Biochemist: The site on this DUF2262 domain-containing protein from Bacillota mixes greasy side chains with charged ones and exposed backbone. How does a nanobody cover the nonpolar surface while satisfying the polar groups?

The target is: MNKQQLLALWQGKSWESSPAGIYFLSRKYDKELHFSFSGYSEKDVKSVPDVFMKRLAAKITELDDKALSLIKEKFPKENVECISLTDVMFDKSGCYDAFALGYYVGESPAGELYLLVSFNDEFQDNPEVVCEVY

The starting nanobody is: EVQLAESGGGLVEPGGSLRLSCAASGRTSGITYMGWGRQAPGKQRELVATIAFEDITFYVDSVKGRFTISRDNAKNTVYLQMNSLKPEDTAVYYCNANVFLSTGGSYNSWGQGTQVTVSS

Co-folded model of the target and the binder:
Amino acid sequence: MNKQQLLALWQGKSWESSPAGIYFLSRKYDKELHFSFSGYSEKDVKSVPDVFMKRLAAKITELDDKALSLIKEKFPKENVECISLTDVMFDKSGCYDAFALGYYVGESPAGELYLLVSFNDEFQDNPEVVCEVY
Amino acid sequence: EVQLAESGGGLVEPGGSLRLSCAASGRTSGITYMGWGRQAPGKQRELVATIAFEDITFYVDSVKGRFTISRDNAKNTVYLQMNSLKPEDTAVYYCNANVFLSTGGSYNSWGQGTQVTVSS
């Protein structure tokens, strides 16, 4: 999917391109949703199938609900009812499988804290919820 | 509506210990984590320690091995055990919480601070 198609799909205005990857902000649902393609070049993003990206956009609310349900199940003693989706993350290394949904949860001396739920290319979630620092 | 009340500060000799406490009150159901920051004279406030989901802890390097953060979720209280105190630990220590809103978004709440002074 090329730059114009991807930004149109997610109602983004522009992207940042650097050696670290490609990043853009979506405003599709009156929310700021941060897209990151860590380690991707523009050619790498173009190689992501159009069908996959269109399916992701069509299912994003369903995937968010699944990820939030998993988070609530994994952390029953934590205040997670108010956490919302903030990030959609791709990593060229494959560390998120096909992609991850990210949920900002706070700050630490080491950086910002996120809960991540990874999905495969068939949109099946990984049952392990990962806490990462960026 | 989250109020944070710190206690336990004071004057201590180098090598001494103090235990700080912070009680949260008000709308505490939105608190996802709690922590401690400090501000030394003439310096910016810095995060010192955070305790998050499943008691995962983070510390700034200068306090690792000396400070321990812990919490009691039933009381909405966080503690900072400070051991082997050094003069460079002298600061106002502030309790911190990240508070999520039911409508989305979050904000940081900070207490009024408690003075810790380490001097011979």

Structural biologist: Every structure here is a computed model, and every outcome a prediction rather than a measurement. Numbering is sequential along each chain, not by an antibody scheme. Initially, the binder's Thr32 and Tyr33 in CDR1, with Asn98 and Phe100 in CDR3, meet the target strand from Tyr104 to Ser108. CDR2 lays Phe53 and Phe58 on nearby patches.

Biochemist: What comes of leucine in place of Ile56 and glutamate in place of Gly105?

Structural biologist: The pair is predicted to stabilize the complex, making this design the incumbent, our best so far. In CDR2, Leu56 rests against target Cys131, which isoleucine only grazes, and binder Tyr33 gains target Leu113. Glu105 in CDR3 makes no lasting contact, so packing is the likelier explanation, though neither substitution is isolated.

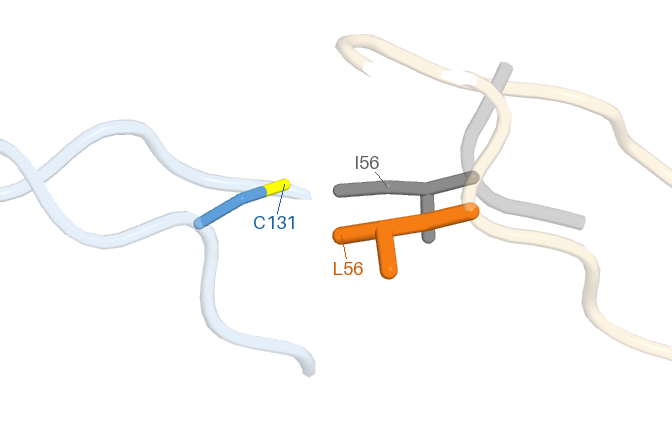
Leucine in place of Ile56 beside target Cys131, with the old side chain gray, the new orange and the target blue. In every panel, a dashed line is a polar contact in that particular model; a bond that most other predictions lack is treated as absent in the text.

Biochemist: And arginine in place of Tyr59, tryptophan in place of Phe100 and arginine in place of Gly104?

Structural biologist: They are predicted to destabilize the complex greatly, leaving no reliable pose. The binder's Tyr59 and Gly104 only skim the target, whereas Phe100 lies against target Cys82, Ile83, Tyr104 and Val105. Tryptophan may crowd that patch, but either arginine could contribute.

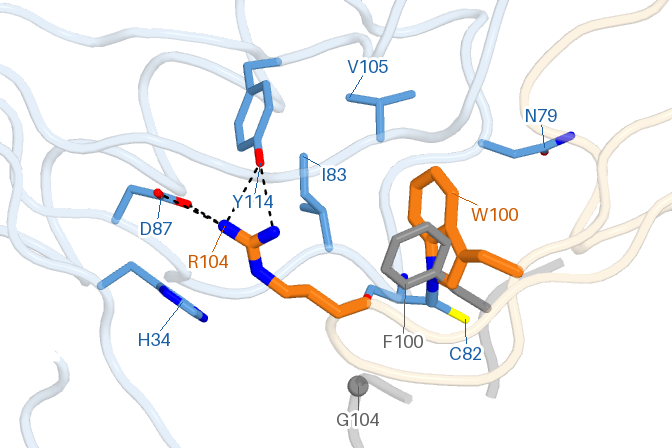
Tryptophan in place of Phe100 and arginine in place of Gly104, with target Cys82, Ile83 and Val105.

Biochemist: What about glutamine in place of Thr28, leucine in place of Phe53 and valine in place of Phe58?

Structural biologist: Predicted stability hardly changes, so the incumbent stays. Gln28 keeps a hydrogen bond to target Asn79 through its own backbone. Leu53 retains target Leu115 but loses Phe75 and Val105, while Val58 trades target Leu113 and Val133 for Pro109 and Ala110. These smaller hydrophobic residues seem tolerable in combination.

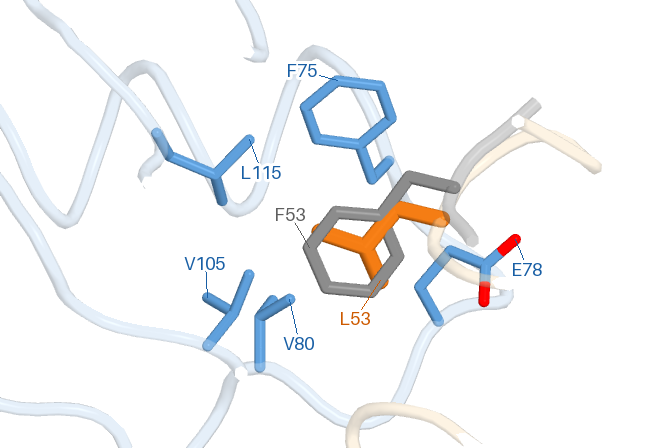
Leucine in place of Phe53, with target Phe75, Val80 and Leu115.

Biochemist: How does aspartate in place of Asn98 fare?

Structural biologist: A large destabilization is predicted. Asn98 touches target Gly106 and hydrogen-bonds to the backbone of Val105, while the variant has no dependable pose. Aspartate lacks the amide's hydrogen-bond donor and adds a charge, which these particular surroundings may not accommodate.

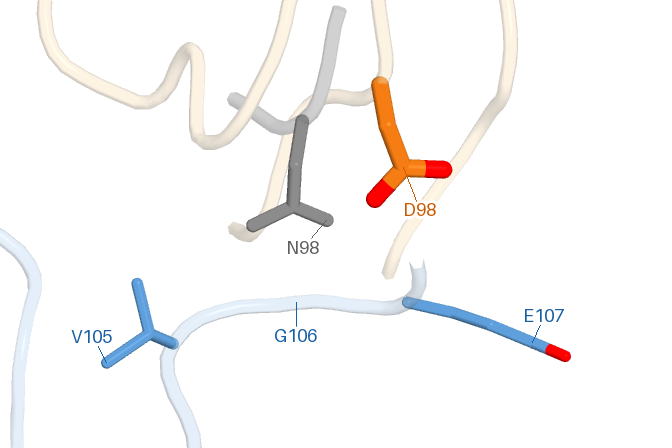
Aspartate in place of Asn98, with target Val105, Gly106 and Glu107.

Biochemist: And leucine in place of Glu54 with tyrosine in place of Gly104?

Structural biologist: This trial is predicted to destabilize the complex. In the incumbent, Glu54 leans on target Phe75, and Gly104 brushes target Cys82 and Ser84. The variant cannot be placed with confidence, so its contacts offer no explanation.

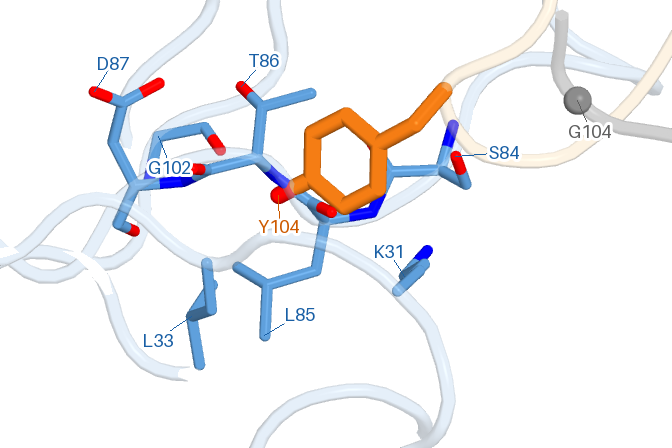
Tyrosine in place of Gly104, laid onto the earlier design's pose, with target Ser84, Leu85 and Thr86.

Biochemist: What happens with valine in place of Tyr33, aspartate in place of Asn98 and arginine in place of Glu105?

Structural biologist: Together they are predicted to stabilize the complex greatly, and all three enter the incumbent. Val33 keeps target Leu113 but gives up tyrosine's contacts along Val105 to Glu107, including a hydrogen bond to the Glu107 backbone. Asp98 now bonds to that residue's backbone, and Arg105 has no stable partner. Since aspartate alone is unfavorable, shrinking residue 33 may free the strand for it, though arginine's charge could also matter.

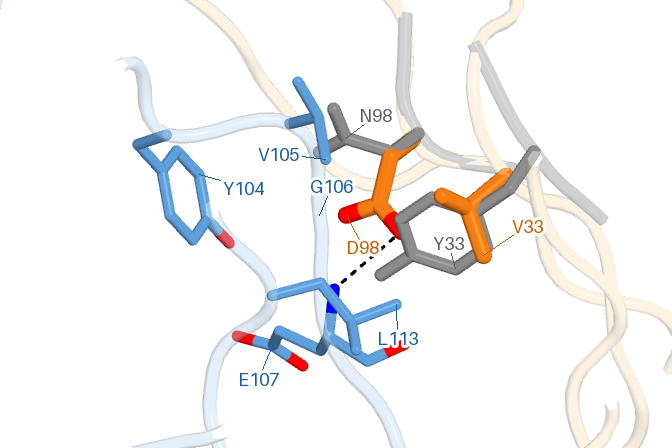
Valine in place of Tyr33 and aspartate in place of Asn98, with target Gly106, Glu107 and Leu113.

Biochemist: What about tyrosine in place of Thr32?

Structural biologist: It is predicted to stabilize the complex and is carried forward. Threonine hydrogen-bonds to the backbone of target Val105. Tyrosine spreads across target Glu78, Cys82, Ile83 and Val105 and bonds to the Asn79 backbone, while binder Glu54 gains a salt bridge to target Lys77. This apparently outweighs losses elsewhere, including backbone bonds from binder Thr28 and Ile31 to Asn79.

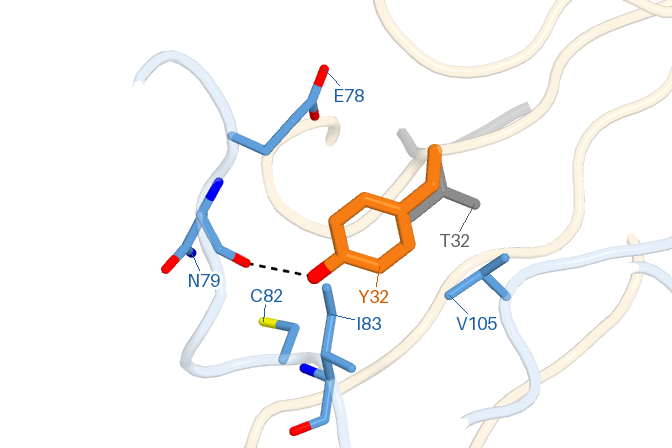
Tyrosine in place of Thr32, with target Glu78, Asn79, Cys82 and Ile83.

Biochemist: And arginine in place of Phe100 with tyrosine in place of Ser102?

Structural biologist: The prediction is a destabilized complex. Arg100 keeps target Tyr104 and Val105 but loses Cys82 and Gly106, while Tyr102 settles against Cys82, which serine only brushes. A charge may suit the phenylalanine's largely nonpolar patch poorly, but the two effects are not separated.

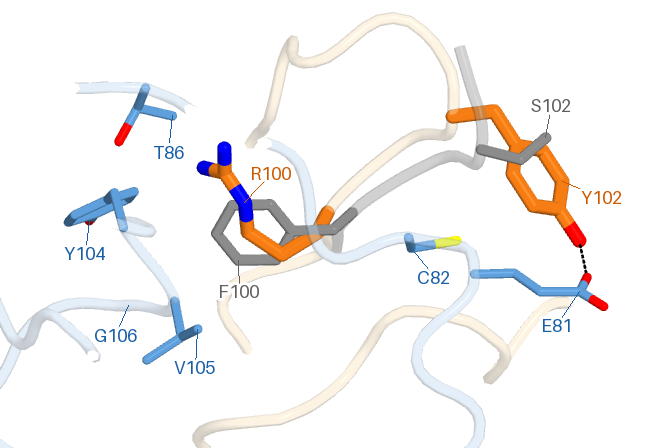
Arginine in place of Phe100 and tyrosine in place of Ser102, with target Cys82, Tyr104 and Val105.

Biochemist: What of threonine in place of Gly30, tyrosine in place of Phe58 and tyrosine in place of Ser102?

Structural biologist: These are predicted to destabilize the complex. Thr30 makes fuller contact with target Cys82 and Tyr102 stays peripheral, but Tyr58 loses target Pro109, and the salt bridge to target Lys77 disappears. No single substitution can be blamed.

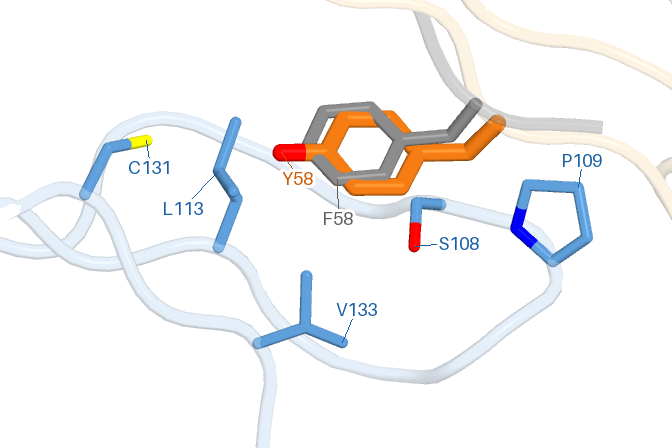
Tyrosine in place of Phe58, with target Pro109, Leu113 and Val133.

Biochemist: How about aspartate in place of Phe100?

Structural biologist: Destabilization is predicted. Aspartate still reaches target Tyr104 and Val105 but not Cys82 or Gly106, and binder Glu54 loses its salt bridge. Stripping water from a carboxylate probably costs more than this patch repays.

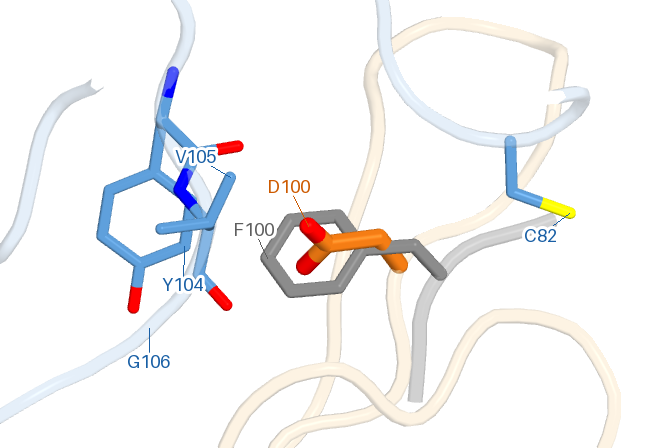
Aspartate in place of Phe100, with target Cys82, Tyr104 and Val105.

Biochemist: And valine in place of Phe53?

Structural biologist: That is predicted to destabilize the complex. Valine keeps target Phe75 and Glu78 but exchanges Leu115 for Cys131, and the bridge to target Lys77 goes. Both phenylalanine and the earlier leucine touch Leu115, so valine may be too short.

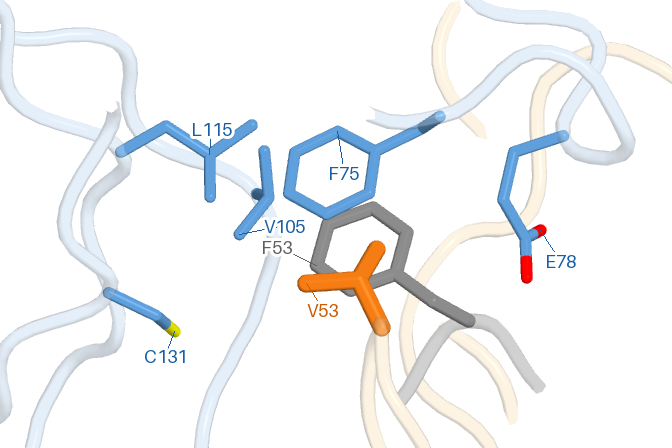
Valine in place of Phe53, with target Phe75, Leu115 and Cys131.

Biochemist: What does tyrosine in place of Phe100 do?

Structural biologist: It is predicted to destabilize the complex severely. The ring keeps target Cys82, Tyr104 and Val105, loses Gly106 and adds a hydrogen bond to the Tyr104 backbone. Binder Tyr32 slips off target Glu78 and Val105. Accommodating the hydroxyl may be costly, but the contacts do not explain so large an effect.

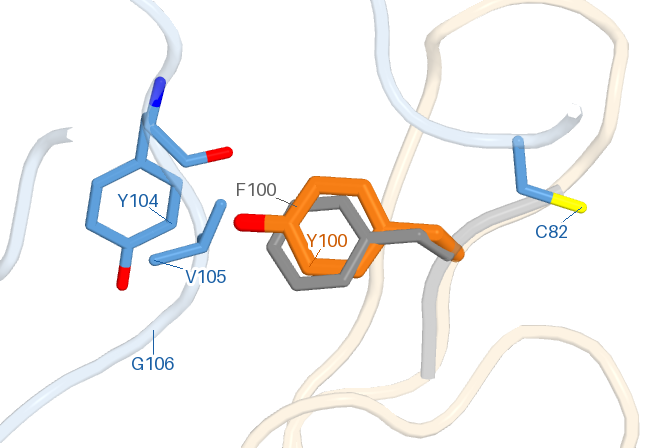
Tyrosine in place of Phe100, with target Cys82, Tyr104 and Gly106.

Biochemist: And methionine in place of Tyr32?

Structural biologist: The modelled complex is destabilized. Methionine retains target Ile83 and Val105 but loses Glu78, Cys82 and the bond to the Asn79 backbone. A flexible thioether seemingly cannot replace a broad ring with a polar tip.

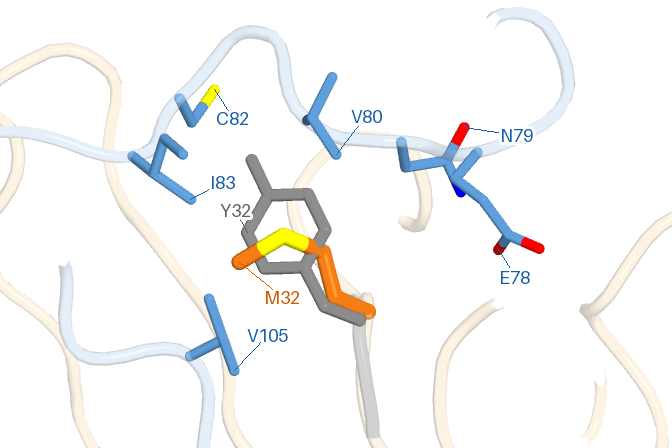
Methionine in place of Tyr32, with target Asn79, Ile83 and Val105.

Biochemist: What about asparagine in place of Ser102?

Structural biologist: Predicted stability is essentially unchanged, and serine stays. Either small polar residue merely grazes target Glu81 and Cys82, so probably little is at stake.

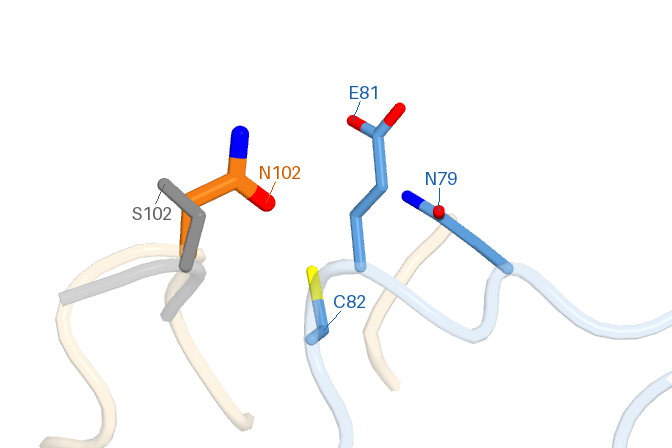
Asparagine in place of Ser102, with target Glu81 and Cys82.

Biochemist: And aspartate in place of Phe100 together with serine in place of Leu101?

Structural biologist: This trial is predicted to destabilize the complex greatly. Asp100 keeps only a glancing contact with target Cys82, and Ser101 loses leucine's light touch there. New hydrogen bonds elsewhere, to target Tyr104 and His34, do not compensate. The penalty exceeds that of aspartate alone, so Leu101 may help support CDR3.

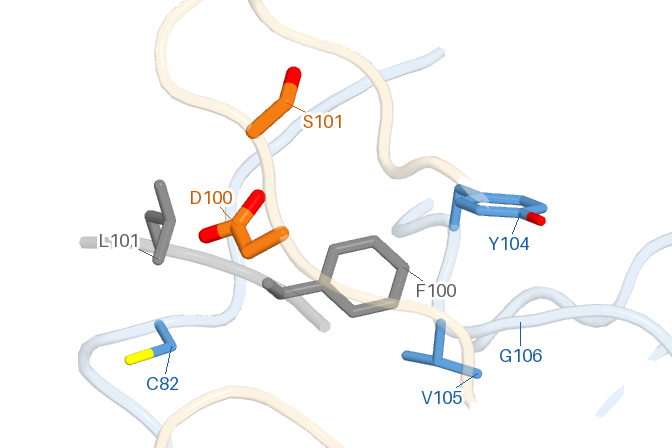
Aspartate in place of Phe100 and serine in place of Leu101, with target Cys82 and Tyr104.

Biochemist: How does leucine in place of Phe100 compare?

Structural biologist: It comes out about level in predicted stability, so the incumbent stands. Leucine touches target Tyr104 and Val105 and loses Cys82 and Gly106, just as arginine and the lone aspartate do. That suggests nonpolar character matters more here than those lost contacts.

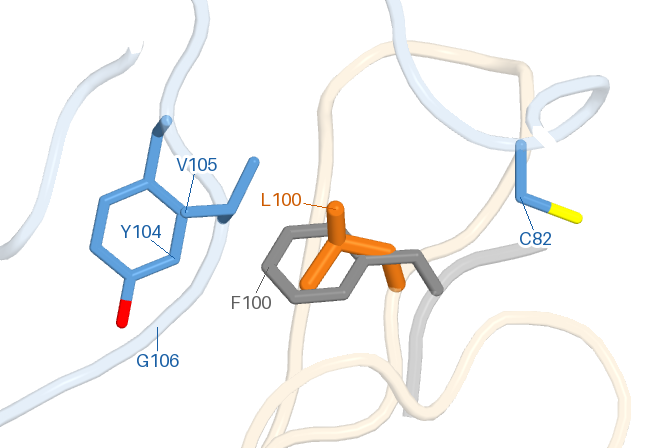
Leucine in place of Phe100, with target Tyr104 and Val105.

Biochemist: What about asparagine in place of Gly30 and tryptophan in place of Phe58?

Structural biologist: The pair is predicted to destabilize the complex. Asn30 presses on target Cys82 as binder Tyr32 leaves it, and Trp58 loses target Pro109. This resembles the earlier trial at these positions, but either enlargement could be responsible.

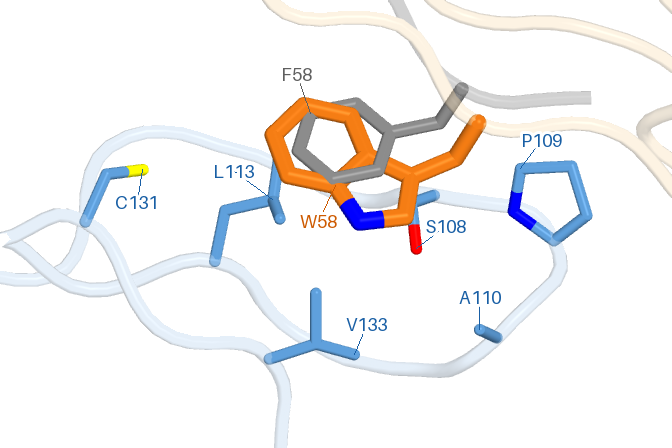
Tryptophan in place of Phe58, with target Pro109, Leu113 and Val133.

Biochemist: And phenylalanine in place of Leu56?

Structural biologist: The substitution is predicted to destabilize the complex. The ring keeps target Cys131 and adds Phe75, but binder Glu54 loses its bridge to target Lys77. The extra bulk may disturb the neighboring part of CDR2.

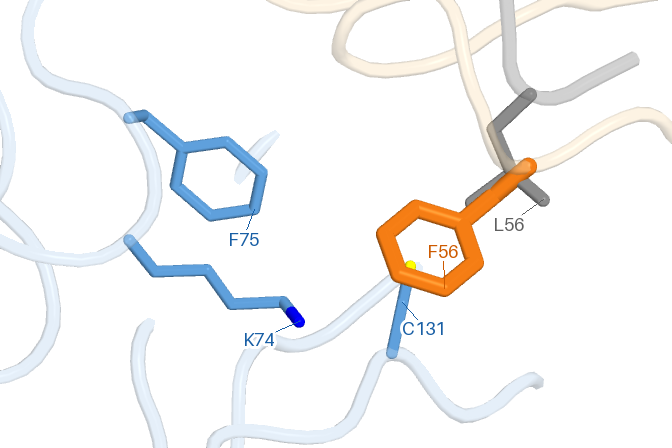
Phenylalanine in place of Leu56, with target Lys74, Phe75 and Cys131.

Biochemist: Which design is best overall?

Structural biologist: The incumbent carrying Tyr32, Val33, Leu56, Asp98 and Arg105. Its complex is predicted to be far more stable than the starting one, and its interface is modelled with confidence.

Its sequence is: EVQLAESGGGLVEPGGSLRLSCAASGRTSGIYVMGWGRQAPGKQRELVATIAFEDLTFYVDSVKGRFTISRDNAKNTVYLQMNSLKPEDTAVYYCNADVFLSTGRSYNSWGQGTQVTVSS

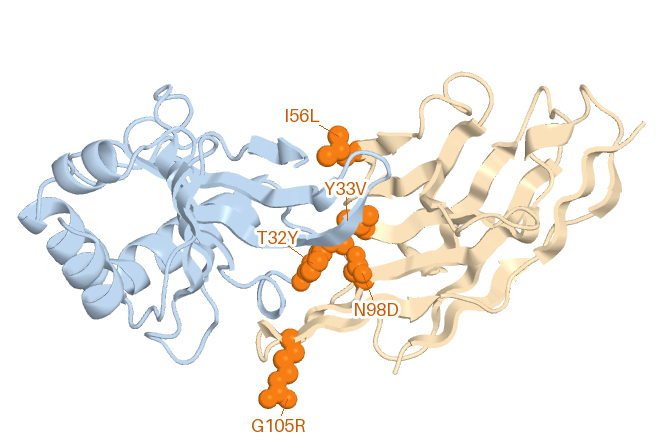
The whole final complex, target pale blue and binder pale orange, with side chains that differ from the start as orange spheres.

Biochemist: So what does this target want from a binder?

Structural biologist: The predictions favor tyrosine at binder position 32, covering target Cys82 and Ile83 while bonding to the Asn79 backbone, and phenylalanine or leucine at 100, against target Tyr104 and Val105. Binder Asp98 is favored at the target's Glu107 backbone, but only in the design that also brings Val33 and Arg105. In CDR2, they favor a hydrophobic residue at 53 long enough to reach target Leu115, Glu54 paired with target Lys77, leucine at 56 on target Cys131, and phenylalanine at 58 across target Pro109, Leu113 and Val133. They argue against charge or tyrosine at 100, methionine at 32, valine at 53, phenylalanine at 56, and enlarging 30 and 58 together.